User: What surface does the binder cover? The target is a DUF2493 domain-containing protein from a marine sediment metagenome, and the binder is a 91-residue minibinder.

Target sequence: MKVIVCGDRHWIGWAAIKRELERLPSDTVIIHGAAKGADTIAGVLGVRMGLEVRVYPAEWEQFGRAAGAIRNKWMLDARPNLVLAFHNDIRRSRGTANMIGIARKKGVEVKLFED

Starting binder: QEEKKKKKEEARPKKKNEKNRKEFRKLLRKAIRAFDKFEKYVKKKKSSDDEEIKKEVEKAKKRFIKAMKPYQKFLKKYSKGKKYFILKLLQ

Predicted structure:
């Protein structure tokens, strides 16, 4: 099972992320975009749990303002089964909103969590 | 000329990758340890309303946030020039 984790760059609520990751199968692959907050926490917790973690950085120097959206498309091209988004107001985060929107258009399940 | 450039590029990535991998693992281990301590105190708080335990939870939270900053900075540096990479603490 391949799961994208995204969300607020200021997210510090590791307990919510840990709870959701613990519900996943033991052979789960965590995918995140190297952003601060939810992405990075999910990566640390994933490794701690013995899960494979795949990190997709945004190439800001090469793609400028489009780098985040391009990186999100690359994560979606890995054919994930699920997106977990941790954000209290996705209208304030273009990156998280983009990830949710393109995942839903591809028929990938999205679960949005607030703290 | 081209041969010299090729040799320099090949040698430099291998040596830098080994040093970067060691530093990355060090920062990742520190982040995990800070998380484990934070989780320990959060669990203690569930069984106690002690004001000292509440203070320890806040201290552990600050230490976790502090440990995450250098890890996150190195994560971005380590990922430069890669479409994606895999995090591994142990093989």

Reply: The binder's two helices cover a largely hydrophobic helical face, including target W14, T40, V44 and V47, bordered by positively charged K18 and R48. A short binder strand pairs with the target strand at V53 and V55. All structures and binding outcomes here are computed from predicted interfaces, not measured.

User: Take binder replacements F35R and K83I. F35 rests against target W14, K18, L45 and R48, and K83 against W74. Where does this candidate land relative to the start?

Reply: Far below it in the predictions, so the start remains the working design. I83 keeps W74 and adds Y56. R35 holds only W14 and brings its positive charge near R48, while binder E39 loses its salt bridge to R48. Repulsion and lost packing are likely causes, though neither replacement is isolated.

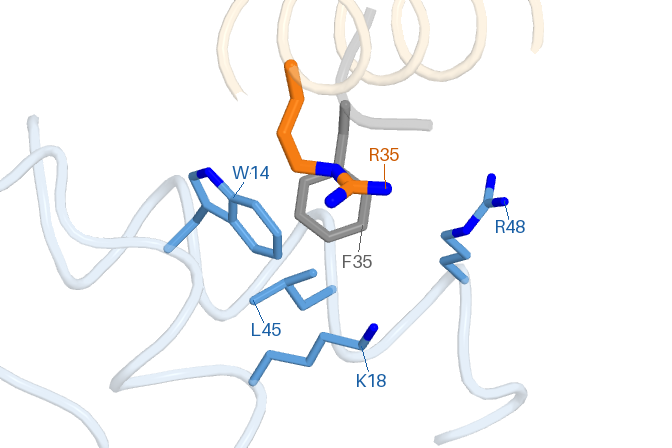
F35R near target W14, K18, L45 and R48, with the old side chain gray, the new one orange and target residues blue. Here and below, any dashes link polar atoms that lie close in one sampled model; the text counts only contacts that most of the models share.

User: Binder Y84 lies against target R54 and Y56, and F85 touches V55 and hydrogen-bonds to its backbone. If Y84S and F85V were made, would binding suffer?

Reply: No, predicted binding would improve, and both enter the working design. S84 retains only Y56, and V85 keeps the V55 contacts. Valine's preference for strands may help, but the contacts don't explain the gain.

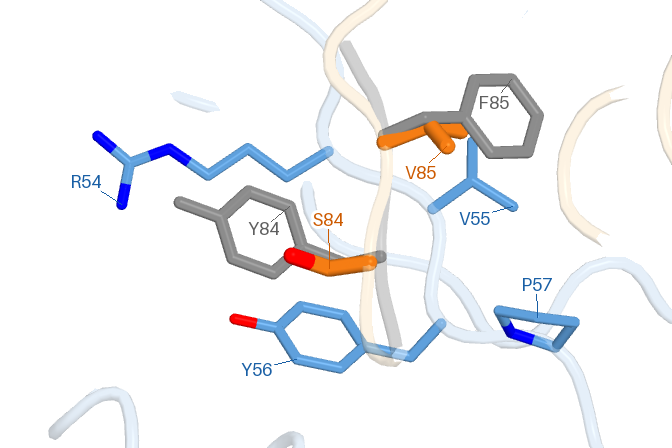
Y84S and F85V beside target R54, V55, Y56 and P57.

User: In the binder's loop, K80 forms a salt bridge with target E61, and G81's backbone hydrogen-bonds to E59. Weaker or stronger with K80Y and G81Y?

Reply: Predicted weaker, so both are dropped. Neither tyrosine finds a steady partner. The loop probably benefits from lysine's charge, glycine's flexibility, or both.

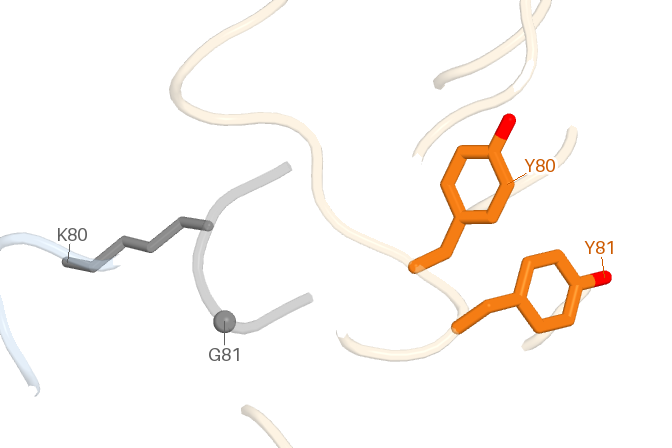
K80Y and G81Y, with the old binder laid onto the new pose and no target residue close enough to draw.

User: Binder E39 touches target W14 and forms salt bridges with K18 and R48, while K88 grazes V47. Where does the candidate with E39L and K88I land?

Reply: Below the working design, as modelled. L39 keeps only W14, and I88 skims G50, L51 and E52. Losing the acid beside those positive residues plausibly outweighs new binder contacts with V47.

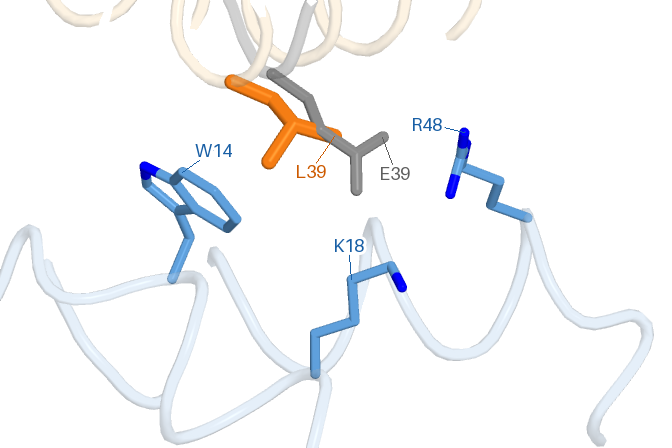
E39L with target W14, K18 and R48.

User: Binder M68, in the second helix, lies across target T40, I41 and V44, and K83 meets W74. Would binding suffer with M68L and K83G?

Reply: No, it is predicted to hold steady, and the working design stays. L68 touches only T40, while G83 brushes V55, Y56 and P57. The lysine's contact with W74 appears dispensable.

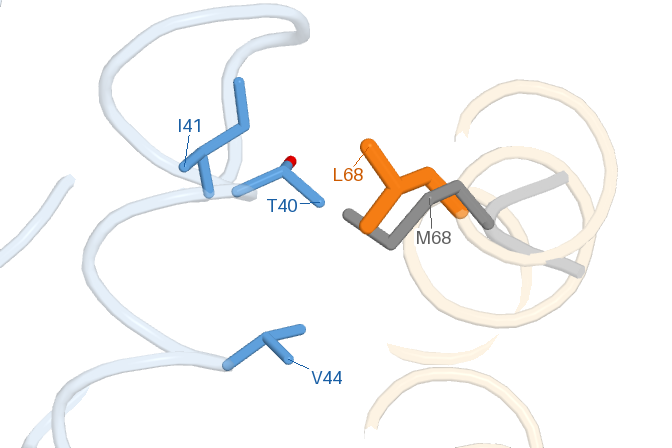
M68L with target T40, I41 and V44.

User: Binder Y71 covers target T40 and V44, and L89, near the chain's end, touches V47. Weaker or stronger with Y71L and L89I?

Reply: Much weaker, by prediction, so neither stays. I89 still meets V47, but L71 hardly reaches V44, and binder A31 loses V44 too. Leucine may suit this spot less than a flat ring, though isoleucine's branching at 89 could also contribute.

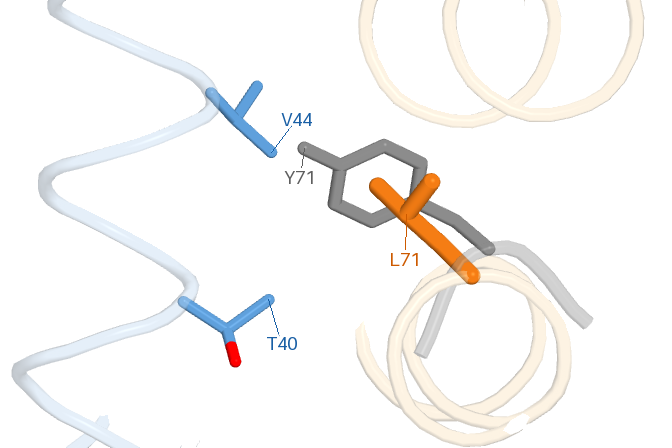
Y71L with target T40 and V44.

User: In the binder's first helix, K8 has no steady partner and F38 leans on target W14. Where do K8N and F38L put the candidate?

Reply: Above the working design in the predictions, and both carry forward. N8 also lacks a partner, and L38 keeps W14. Binder F35 gains K18 and I65 gains I12, while E39 leaves W14 and nears the like-charged E22. The smaller leucine may let the helix settle differently, though it cannot take sole credit.

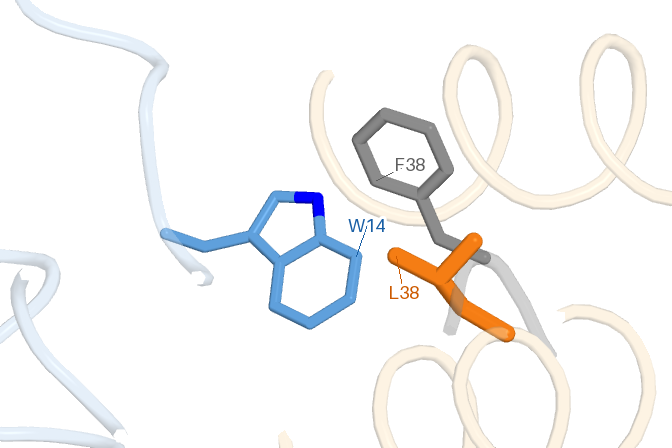
F38L against target W14.

User: Binder E39 still bridges to target K18 and R48, and K88 now touches E52. If E39S and K88R were made, would binding suffer?

Reply: Yes, predicted binding would suffer badly, so both are discarded. R88 gains a salt bridge with E52, but S39 touches only W14. As with leucine, removing the acid at 39 looks costly, although each case includes a replacement at 88.

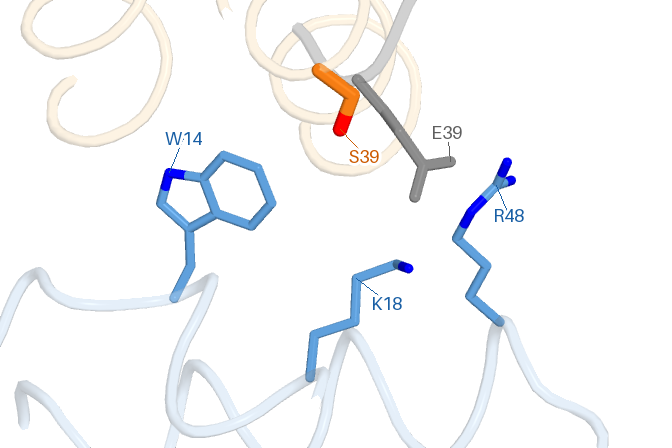
E39S with target W14, K18 and R48.

User: Binder K83 touches target W74. L87, on the strand, contacts V53 and V55 and hydrogen-bonds to V53's backbone. Weaker or stronger with K83W and L87Y?

Reply: Weaker, as computed, and the working design stands. W83 shifts to R54 and Y56. Y87 loses the backbone bond and only grazes V47, L51 and V53, and binder K80 loses its bridge to E61. Tyrosine may be too bulky for close strand pairing.

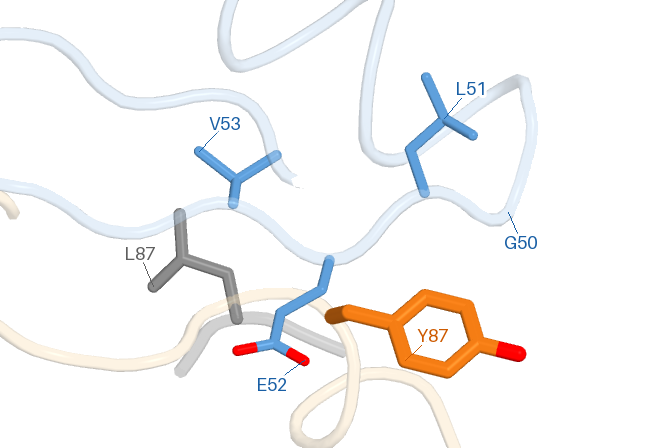
L87Y near target G50, L51, E52 and V53, with the old binder laid onto the new pose.

User: Binder L75 and V85 both touch target V55, V85 also through a backbone bond. Where does the candidate with L75Y and V85I land?

Reply: Below the working design, in predicted terms, so neither is kept. I85 preserves those contacts, and Y75 reaches H32 and A34 as well as V55. However, binder G81 loses its bond to E59 and I65 loses I12, suggesting that the added bulk displaces other parts of the binder.

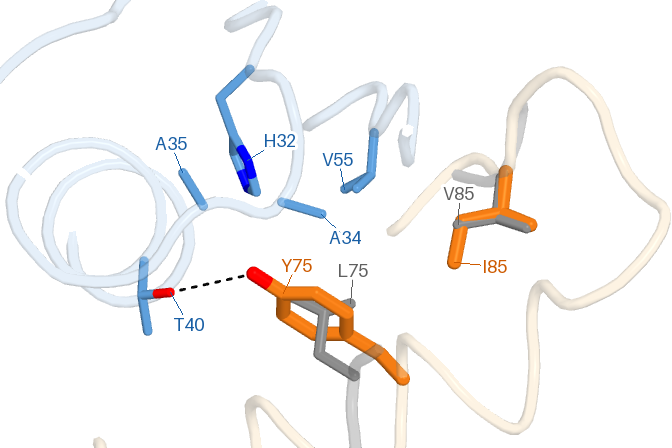
L75Y and V85I with target H32, A34, A35, T40 and V55.

User: Binder Y71 sits on target T40 and V44, and loop residue K82 brushes P57 and E59. Would binding suffer with Y71H and K82N?

Reply: No, it is expected to hold steady, leaving the working design unchanged. N82 brushes the same residues, and H71 touches T40 and V44 only lightly. Thinner contact at 71 therefore seems insufficient to explain the drop with Y71L and L89I; keeping a ring may matter.

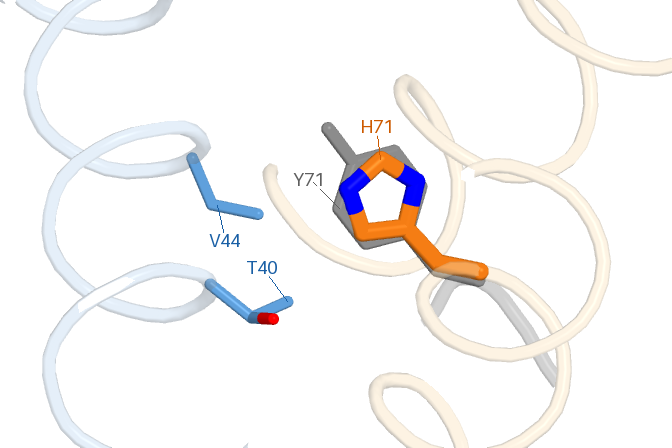
Y71H with target T40 and V44.

User: Now pair M68L with K82G. Binder M68 spans target T40, I41 and V44, and K82 skims P57 and E59. Weaker or stronger?

Reply: Neither, by prediction, so they are not adopted. This time L68 retains all of methionine's partners, while G82 grazes Y56 and W74 and binder K80 loses E61. Either hydrophobic side chain seems adequate at 68, and that salt bridge appears nonessential.

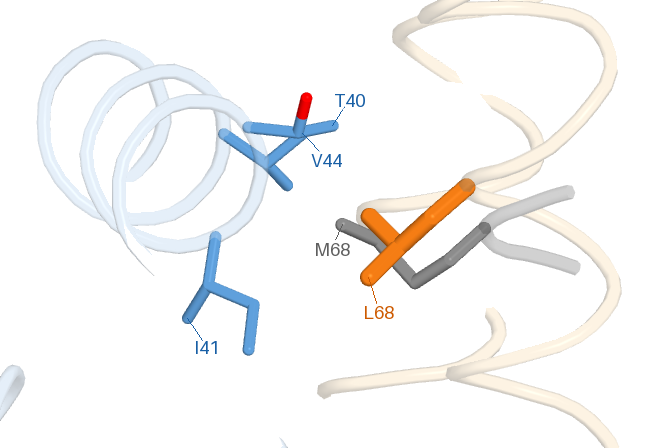
M68L against target T40, I41 and V44.

User: Binder I32 rests on target R48, and K76 just reaches A34. Where does the candidate with I32L and K76L land?

Reply: On par in the predictions, so the working design stays. L32 adds V44, and L76 brushes A34 and P57. Binder F35 loses K18 and L75 loses V55, so gains and losses may cancel.

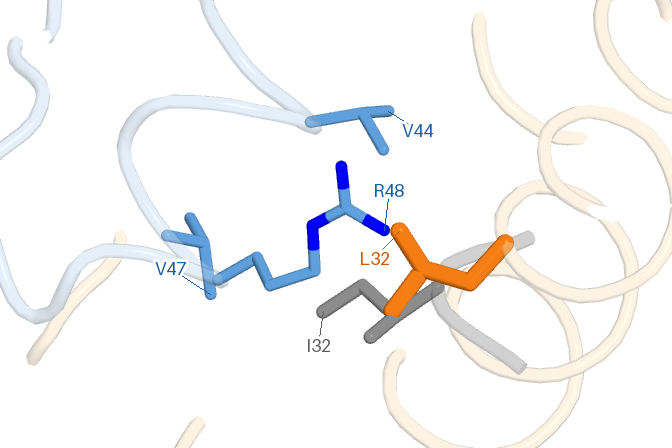
I32L with target V44, V47 and R48.

User: Binder D36 forms a salt bridge with target R48, and K83 touches W74. If D36S and K83R were made, would binding suffer?

Reply: Yes, modelled binding would suffer, and both are dropped. R83 keeps W74 and adds Y56, while S36 offers R48 a neutral hydrogen bond. That probably falls short of a charge pair, though R83 could share responsibility.

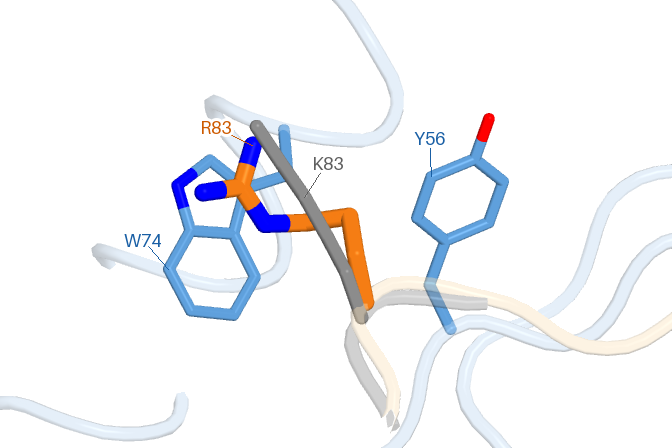
K83R with target Y56 and W74.

User: Binder Q72 hydrogen-bonds to target A34's backbone and touches K36 and T40, while V85 pairs with V55. Weaker or stronger with Q72R and V85I?

Reply: Neither, as computed, and the working design stands. R72 keeps K36 and T40 but loses the hydrogen bond and puts like charges together at K36; the contacts don't explain why this is tolerated. I85 behaves like valine, which points toward L75Y in the earlier decline.

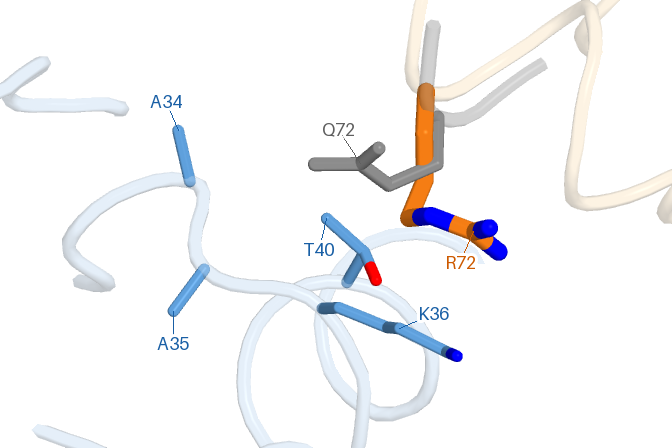
Q72R with target A34, A35, K36 and T40.

User: Binder I32 touches target R48, and L87 contacts V53 and V55, with a backbone bond to V53. Where do I32T and L87I leave the candidate?

Reply: Level with the working design in the predictions, so neither carries forward. T32 only grazes V44 and R48. I87 keeps the backbone bond and meets V47 and V55, so a branched aliphatic residue appears compatible with the pairing.

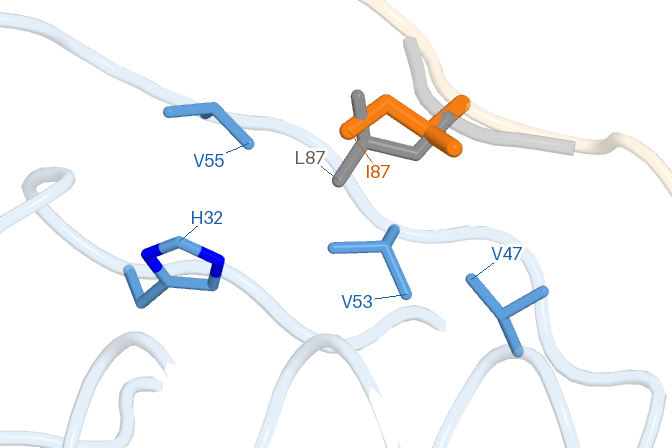
L87I with target H32, V47, V53 and V55.

User: Binder E51, in the second helix, has no steady partner, and L87 lies against target V53 and V55. Would binding suffer with E51K and L87V?

Reply: No, predicted binding would improve, and both join the working design. K51 has no steady partner either. V87 keeps the V53 backbone bond and touches V47, while binder Q72 gains A35 and L28 loses V44. Compact, strand-favoring valine may fit better, but an indirect effect of the charge reversal remains possible.

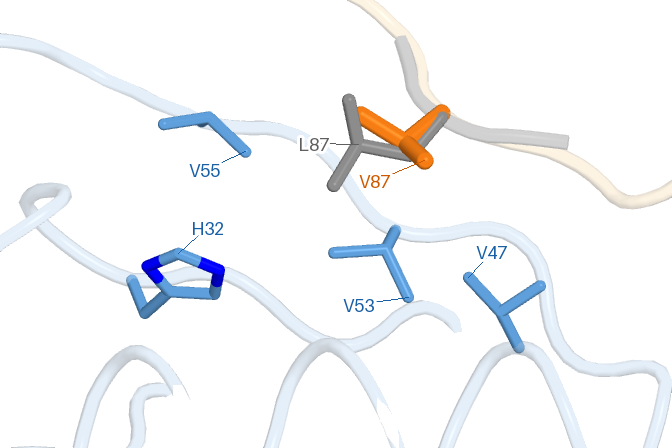
L87V with target H32, V47, V53 and V55.

User: Which design comes out best overall?

Reply: That last candidate, carrying K8N, F38L, E51K, Y84S, F85V and L87V. It is predicted to bind far better than the start, with a confidently modelled interface.

Final binder: QEEKKKKNEEARPKKKNEKNRKEFRKLLRKAIRAFDKLEKYVKKKKSSDDKEIKKEVEKAKKRFIKAMKPYQKFLKKYSKGKKSVIVKLLQ

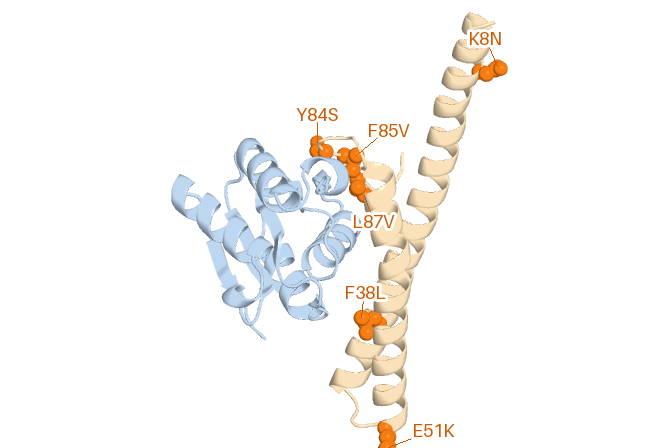
The final complex, with the target pale blue, the binder pale orange and side chains that differ from the start as orange spheres.

User: What does this target want from a binder?

Reply: The predictions favor hydrophobic cover for the helical face, acids at its positive rim and a compact paired strand, with the caveat that every replacement comes with a partner. Binder F35 and L38 cover target W14. Methionine or leucine at 68 and a ring at 71 suit the patch around T40 and V44. Binder D36 pairs with target R48, and E39 with both R48 and K18.

Along the strand, the predictions favor valine at binder 85 and 87, backbone-bonded to target V55 and V53, with serine at 84 and K80 and G81 retained in the loop. Binder 32 and 82 look tolerant. They disfavor positive charge at 35, neutral residues at 36 or 39, leucine at 71 combined with isoleucine at 89, and tyrosine at 75, 87 or the 80–81 pair.